Q: What chemical problem does this site pose for a binder?

A: The target is a phosphopantetheine-binding protein from Betaproteobacteria. The site is mostly helical and sets hydrophobic side chains among glutamates and arginines, so a binder has to cover a greasy surface while satisfying the charges around it. All structures and outcomes here are model predictions, untested by experiment.

Q: The binder is a nanobody, and both chains are numbered sequentially, without an antibody numbering scheme.

Target: MADTLEQLAQRIGMPVGELGSIRDGIVAMMVQVKPSLAQKTVELDTSFQDLGIDSMTLISIVFEVEEFFRIDIVGRHLDAVRTLGETVITVATLVVEKRGAQVNA

Starting design: QVQLVESGGGLVQAGGSLRLSCAASGRASLIKTYGWFRQAPGKEREIVGAINWDDGSTYYADSVRGRVTISRDYAQNTVYLQMNSLKPEDTAVYYCAATWSSSLRLGLPEGGYDYWGQGTQVTVSS

Co-folded model of the target and the binder:
């Protein structure tokens, strides 16, 4: 995951500012669950393992992310969220899917 | 989570003015769009207007255009709805709503908003 946020936004079809809001929200949930992360710079390719995030902490972060963005990660995408960037992509994809469902309803 | 609390509702005579407030708390720093909605008795909830938190741009429904102004106060995490030249048909419960998304049109229907207050009653007497 060496791509910039702008490159990811283009691939997903989402405005880069919107993807930035998703990243910032995920980081906010991470810091809430593990406050020591507030002192670190977290890049898109940074692995949660390298940040000292164990499985229980990761599950807690994922639940906070799911609640804030109103999406379901645990049921289907938990294997895909090993880095910040992978998590951003997962959330963005689910948000786009949710918006498509709401428009068609 | 984000909590929204509306205040400022009440009884006002036709032609009068009223200012509603929506105080946001919790994870409010992640919110990028606020909307005001209203629901009159026996009617569906409808948008009154909306504001983008970052750039201050606004949207107003045609039924209230020219009579309302939405503004924000960064220091208090509060959004206001100023209503002037009030009419009996403005009688409704007014709701504040919010979303983290800034990329959607400000005139979003209620389904585009993730967080809602409990509402404040506005009654306009003739």
């Amino acid at each position: 995951m060496a791509d910039t946020l702008e490159q990811l936004a283009q691939r997903i079809g989402m405005p880069v500012g919107e993807l930035g809001s998703i990243r910032d929200g995920i980081v906010a949930m991470m810091v809430q669950v593990k406050p020591s992360l507030a002192q670190k710079t977290v890049e898109l390719d940074t692995s949660f393992q390298d940040l000292g995030i164990d499985s229980m902490t990761l599950i807690s972060i994922v639940f906070e992310v799911e609640e804030f963005f109103r999406i379901d990660i645990v049921g289907r995408h938990l294997d895909a969220v090993r880095t910040l960037g992978e998590t951003v992509i997962t959330v963005a994809t689910l948000v786009v899917e949710k918006r498509g469902a709401q428009v068609n309803a | 989570q984000v909590q929204l609390v509306e205040s400022g509702g009440g009884l006002v005579q036709a032609g009068g003015s009223l200012r509603l407030s929506c105080a946001a708390s919790g994870r409010a720093s992640l919110i990028k769009t606020y909307g005001w909605f209203r629901q009159a008795p026996g009617k569906e909830r409808e948008i009154v207007g909306a504001i983008n938190w970052d750039d201050g741009s606004t949207y107003y429904a045609d039924s209230v255009r020219g009579r309302v102004t939405i503004s924000r106060d960064y220091a208090q995490n509060t959004v206001y709805l100023q209503m002037n030249s009030l009419k009996p048909e403005d009688t409704a419960v007014y709701y504040c709503a919010a979303t983290w998304s800034s990329s959607l049109r400000l005139g979003l229907p209620e389904g585009g908003y993730d967080y809602w207050g409990q509402g404040t009653q506005v009654t306009v007497s003739s």

How do the two meet?

A: From the binder's CDR1 loop, Arg27 forms a salt bridge with target Glu64, and Leu30 lies against target Gly25 and Phe68. From CDR3, Trp100 nestles among target Glu18, Ser21, Ile22, Phe68, Phe69 and Val95, while Ser101 hydrogen-bonds to target Glu18 and Arg99.

Q: The first round combines L30V, S102Y and Y115W. Is that predicted to improve on the start?

A: No, it is a large step backward. The model cannot place this variant reliably. Valine shortens the side chain that reached target Gly25 and Phe68, tyrosine adds bulk where the backbone bonded to target Glu18, and tryptophan enlarges a ring beside Phe68. Any of these could be responsible.

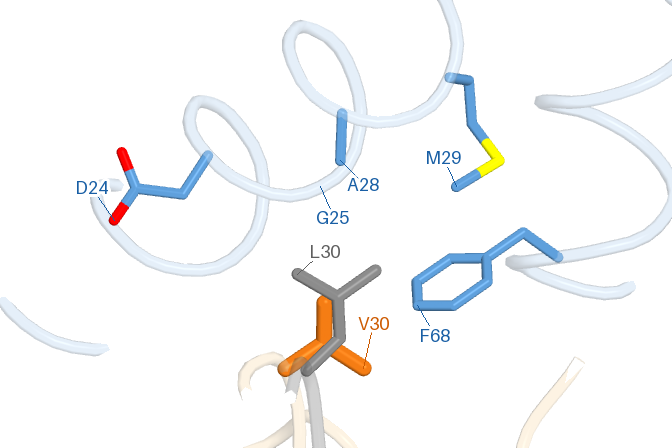
L30V near target Gly25 and Phe68, with the old side chain in gray, the new one in orange and target residues in blue. These views use one predicted model apiece and draw its polar contacts as dashes; the description keeps to bonds found in a majority of the models.

Q: What is the expected effect of P109G with Y115W?

A: They are expected to enhance binding, and both carry forward into the best design so far. In CDR3, Trp115 still leans on target Phe68 but lacks the tyrosine's hydrogen bond to its backbone. Position 109 has no lasting contact before or after. Binder Gln1 gains a hydrogen bond to target Glu67, while binder Leu104 leaves target Arg99 and binder Asp114 loses its salt bridge to target Lys98. A broader ring or a more flexible loop could explain the gain.

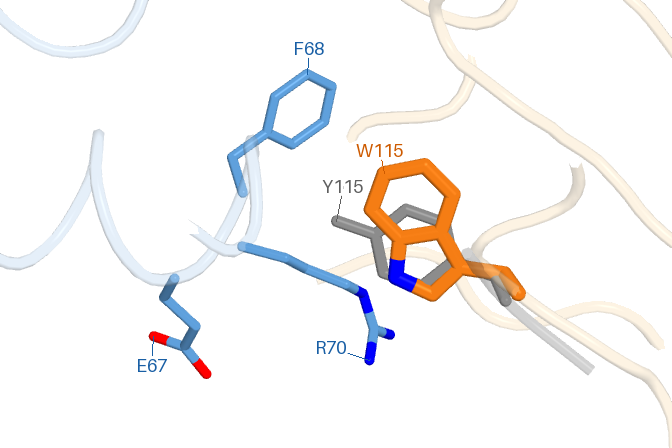
Y115W beside target Glu67, Phe68 and Arg70.

Q: Rate S101K, S103D and W115Y together: do they help, hurt or make no difference?

A: They hurt the prediction badly. Lys101 only grazes target Glu18 and Arg99, where serine bonded to both. Asp103 loses its serine's bond to Glu18, plausibly because the two acids repel. Tyr115 regains the bond to the target's Phe68 backbone, but that does not rescue the combination.

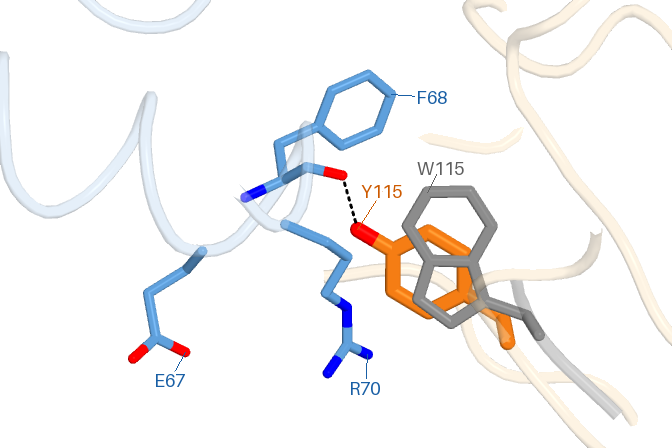
W115Y beside target Glu67, Phe68 and Arg70.

Q: Is K32Y predicted to beat the best design so far?

A: No, it falls far behind. In CDR1, Lys32 only brushes target Ser21, whereas tyrosine rests against it, so the contacts do not explain the loss. Perhaps the positive charge is useful near target Asp24.

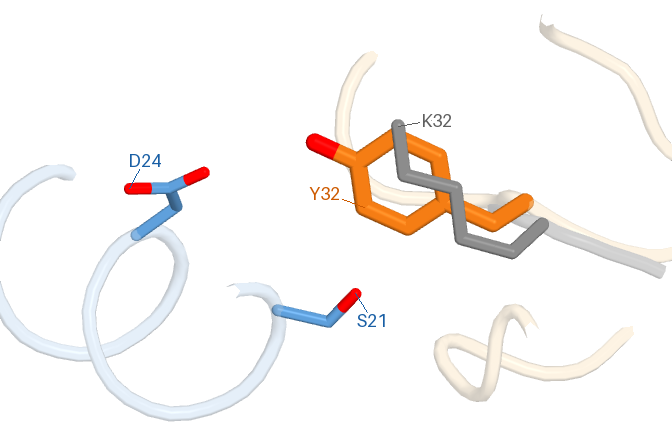
K32Y near target Ser21 and Asp24.

Q: What should L106Y do to binding?

A: It is expected to have essentially no effect, and Leu106 stays. This CDR3 leucine has no persistent contact, and tyrosine reaches target Arg99. Aromatic rings often sit well against arginine, but here the added contact brings no clear benefit.

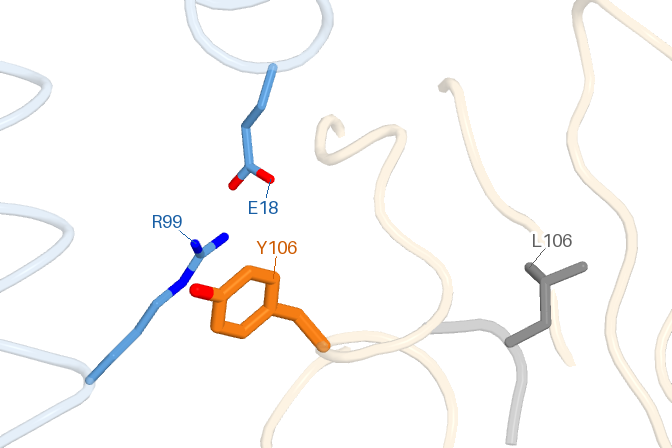
L106Y near target Glu18 and Arg99, with the old binder laid onto the new pose.

Q: Does S101W help or hurt?

A: It hurts the prediction severely, leaving no dependable binding arrangement. Serine's small hydroxyl can both donate and accept hydrogen bonds, which suits a spot between target Glu18 and Arg99. Tryptophan is probably too bulky and cannot serve both partners. As this swap comes alone, the loss belongs to position 101.

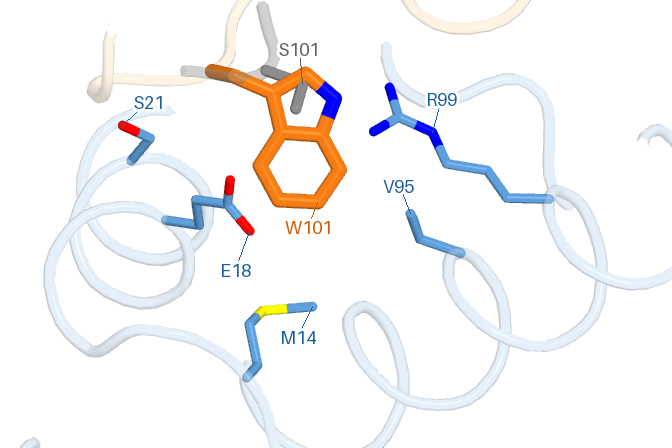
S101W among target Met14, Glu18, Ser21, Val95 and Arg99.

Q: Are R27E and S101T a predicted improvement?

A: No, they are a major setback, and the variant's position on the target is uncertain. Binder Arg27 lay along target Met29 and Phe68, hydrogen-bonded to Gln32 and paired with Glu64, which a glutamate would probably repel. Threonine keeps the hydroxyl at 101 but adds a methyl that may crowd it. The two effects cannot be separated.

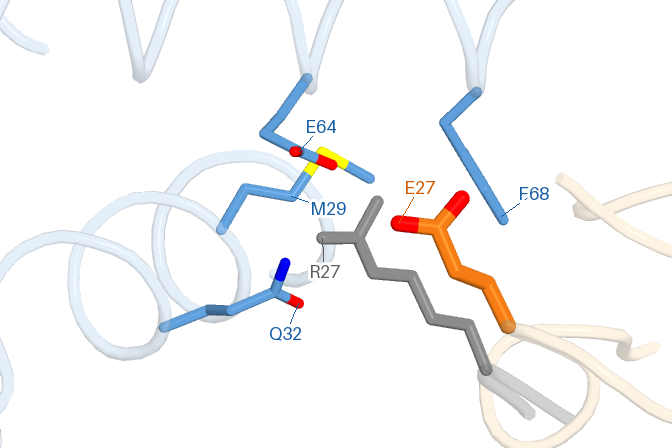
R27E near target Met29, Gln32, Glu64 and Phe68.

Q: What is expected from L30Y, W100Y and W115Y?

A: Much weaker predicted binding, with no trustworthy placement. All three original residues touch target Phe68. Tyrosine may be too large at 30, beside target Gly25, while at 100 and 115 it offers less ring surface than tryptophan.

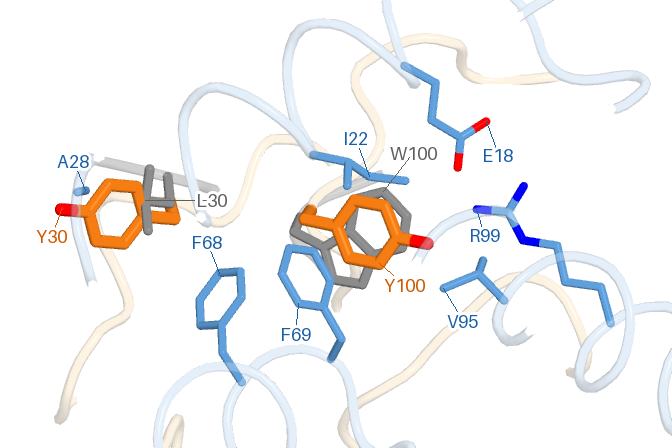
W100Y and L30Y, with target residues including Ile22, Ala28, Phe68 and Phe69.

Q: How do you rate R27N, L30A and W100A?

A: They hurt greatly in the model, which finds no convincing way to seat the binder. Asparagine cannot form the salt bridge to target Glu64, and the alanines remove most of the hydrophobic surface that met target Gly25, Ile22, Phe68 and Phe69. The loss may reflect any or all of these.

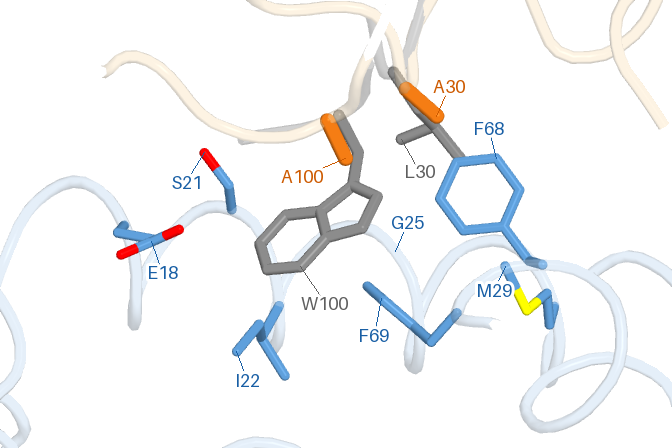
W100A and L30A near target Ile22, Gly25, Phe68 and Phe69, with the variant laid onto the earlier design's pose.

Q: Is W100F with S103G predicted to be an improvement?

A: No, it is far worse, and how it would dock is unclear. Phenylalanine stays aromatic but may not span the patch from target Glu18 to Val95 as tryptophan does. Glycine also removes the hydroxyl that bonded to Glu18 and may loosen the loop, so ring size is only one suspect.

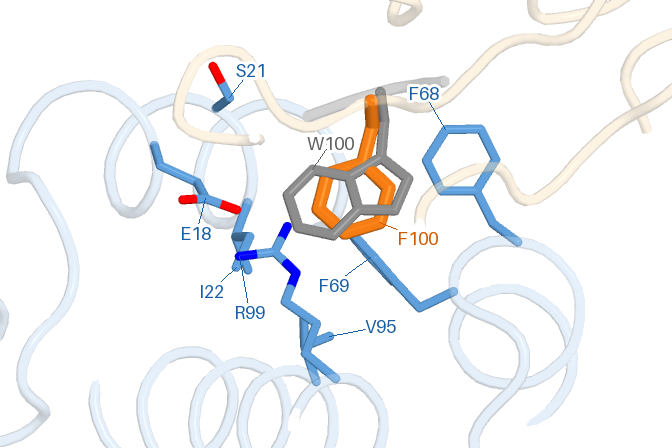
W100F among target residues including Glu18, Ile22, Phe68, Phe69 and Val95.

Q: What is the expected effect of R105S?

A: It is expected to enhance binding, and it joins the best design so far. Neither residue at this CDR3 position keeps contact with the target, so contacts offer no explanation. Removing a long, charged side chain might change how the loop settles.

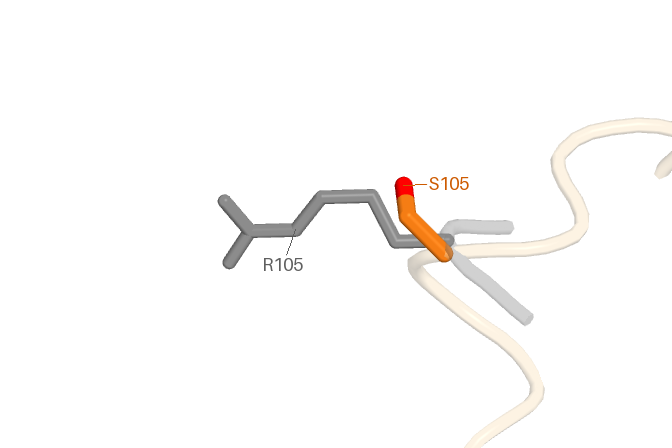
R105S, with no target residue close enough to be drawn.

Q: Rate T99V, L106Y and G107A together.

A: They help in the prediction, and all three are kept. Binder positions 99 and 107 stay out of regular contact. Leu106 by now touches target Arg99, and tyrosine does too. Elsewhere, binder Gln1 gains a hydrogen bond to the target's Glu64 backbone, binder Ser103 bonds to target Glu18, and binder Asp114 settles against target Arg70. L106Y alone was neutral in an earlier design, so the gain may come from reshaping CDR3, though no single swap can be credited.

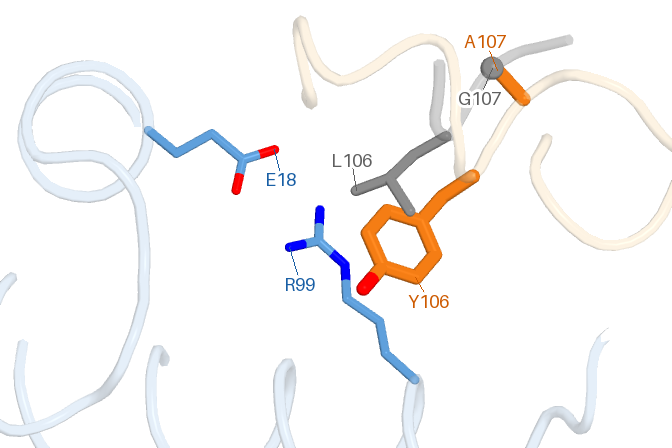
L106Y and G107A, with target Glu18 and Arg99.

Q: Do the predictions put G111F with D114S ahead of the best design so far?

A: No, far behind, with no reliable structure for the complex. In CDR3, Gly111 only skimmed target Gln102, while Asp114 lay against target Arg70 and bonded to it through the backbone. Phenylalanine may disturb a turn that needs a small residue, and serine removes a negative charge beside the arginine.

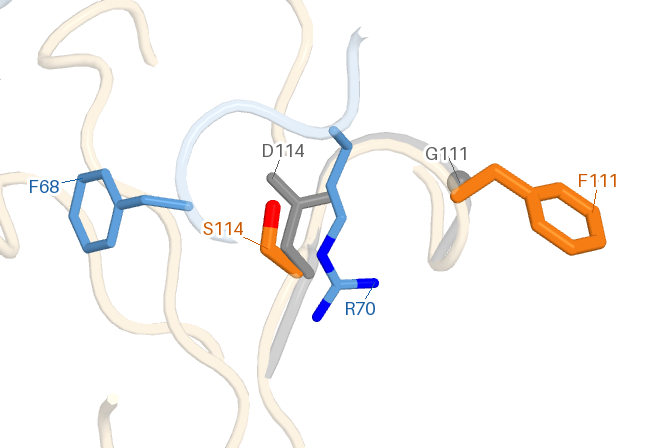
G111F and D114S with target Phe68 and Arg70, the variant laid onto the earlier design's pose.

Q: What should R27E with I31F do?

A: They are expected to diminish binding sharply. Glu27 still touches target Met29 but loses the Glu64 salt bridge, the Gln32 hydrogen bond and the Phe68 contact. In CDR1, Phe31 meets target Phe68 as isoleucine did. Binder Gln1 loses contacts with target Glu64, Glu67 and Phe68. New ones appear, from binder Ser102 to target Glu18, Asp114 to Lys98 and Trp115 to Glu67, but do not compensate. Charge reversal is the likely cause, though it is not isolated.

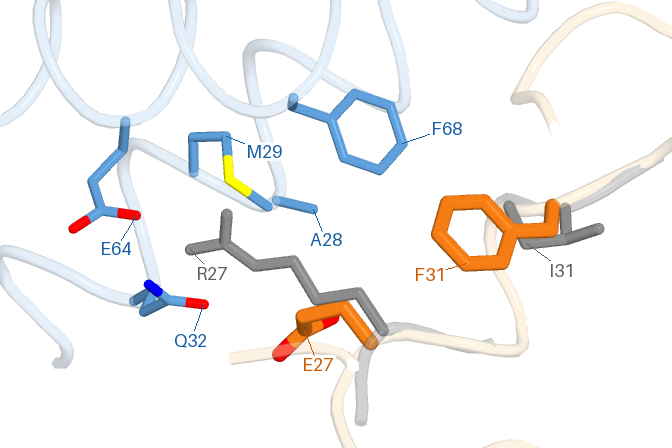
R27E and I31F near target Ala28, Met29, Gln32, Glu64 and Phe68.

Q: Is L30I helpful, harmful or neutral?

A: Very harmful in the model, which can no longer position the binder with confidence. Leu30 fits against target Gly25, Ala28 and Phe68. Isoleucine is the same size and similarly greasy but branches closer to the backbone, so this lone swap suggests that exact shape matters.

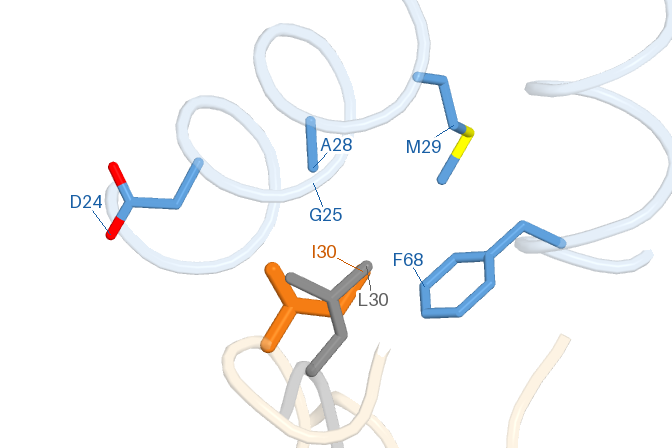
L30I near target Gly25, Ala28, Met29 and Phe68.

Q: Are L30M, S101D and G111S predicted to be an improvement?

A: No, they are a big step back. Met30 keeps target Gly25 and Phe68 and trades Ala28 for Met29. Ser111 makes a backbone hydrogen bond to target Gln102. Asp101 forms a salt bridge with target Arg99 but also sits close to the negative Glu18, and that repulsion may outweigh the gains. Binder Ser103 loses its bond to Glu18, binder Trp100 leaves target Ser21, and binder Gln1 loses a bond to target Glu64.

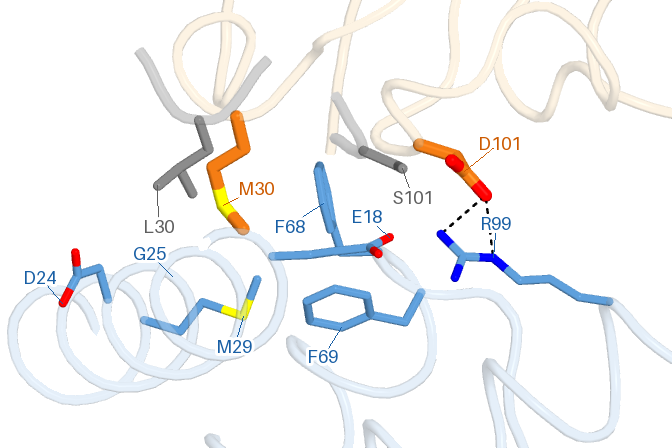
L30M and S101D, with target residues including Glu18, Gly25, Met29, Phe68 and Arg99.

Q: What is the expected effect of Y106G with D114F?

A: Binding is expected to drop steeply, and the binder's placement is unresolved. Glycine removes the ring resting on target Arg99 and may slacken CDR3. Phenylalanine replaces the acid beside target Arg70. Both variants lacking Asp114 fare poorly, but each carries a second swap.

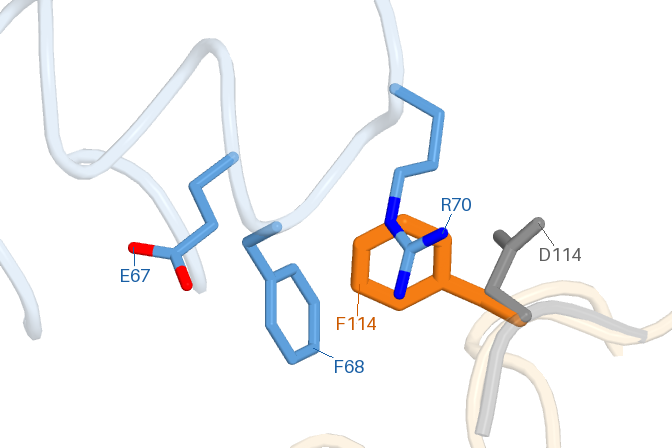
D114F near target Glu67, Phe68 and Arg70, with the variant laid onto the earlier design's pose.

Q: Which design comes out best overall?

A: The one carrying T99V, R105S, L106Y, G107A, P109G and Y115W, all in CDR3. It is predicted to be far better than the start, although its modelled interface is only moderately certain.

Final design: QVQLVESGGGLVQAGGSLRLSCAASGRASLIKTYGWFRQAPGKEREIVGAINWDDGSTYYADSVRGRVTISRDYAQNTVYLQMNSLKPEDTAVYYCAAVWSSSLSYALGEGGYDWWGQGTQVTVSS

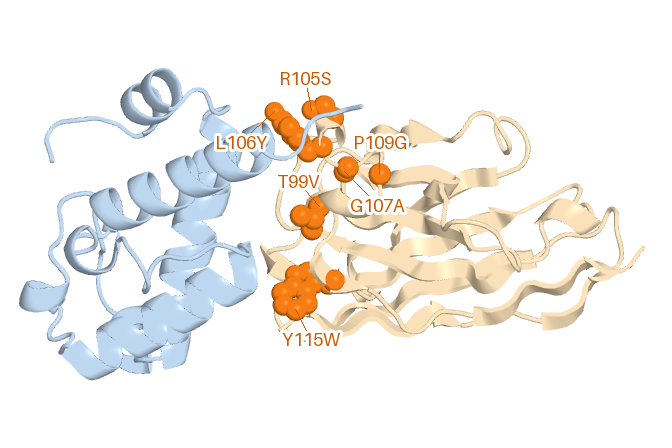
The whole final complex, with the target in pale blue, the binder in pale orange and the side chains that differ from the start as orange spheres.

Q: What does this target want from a binder?

A: The predictions favor hydrophobic cover for target Phe68 and its neighbors, supplied by binder Leu30, Ile31, Trp100 and Trp115. Around that, they favor matched polar partners: binder Arg27 for target Glu64 and Gln32, small hydroxyls at 101 and 103 for target Glu18, with Ser101 also reaching Arg99, and binder Asp114 beside target Arg70. Binder Tyr106 rests on Arg99, and the framework's Gln1 bonds to target Glu64 and Glu67.

Lone swaps argue most directly for keeping binder Leu30, Lys32 and Ser101, while the case for the others rests on contacts and combined swaps. The predictions disfavor bulk at 101, a changed shape at 30, smaller side chains at 100, and acids facing target Glu18 or Glu64. They leave the most room for change at CDR3 positions with little direct contact, such as 99, 105, 107 and 109.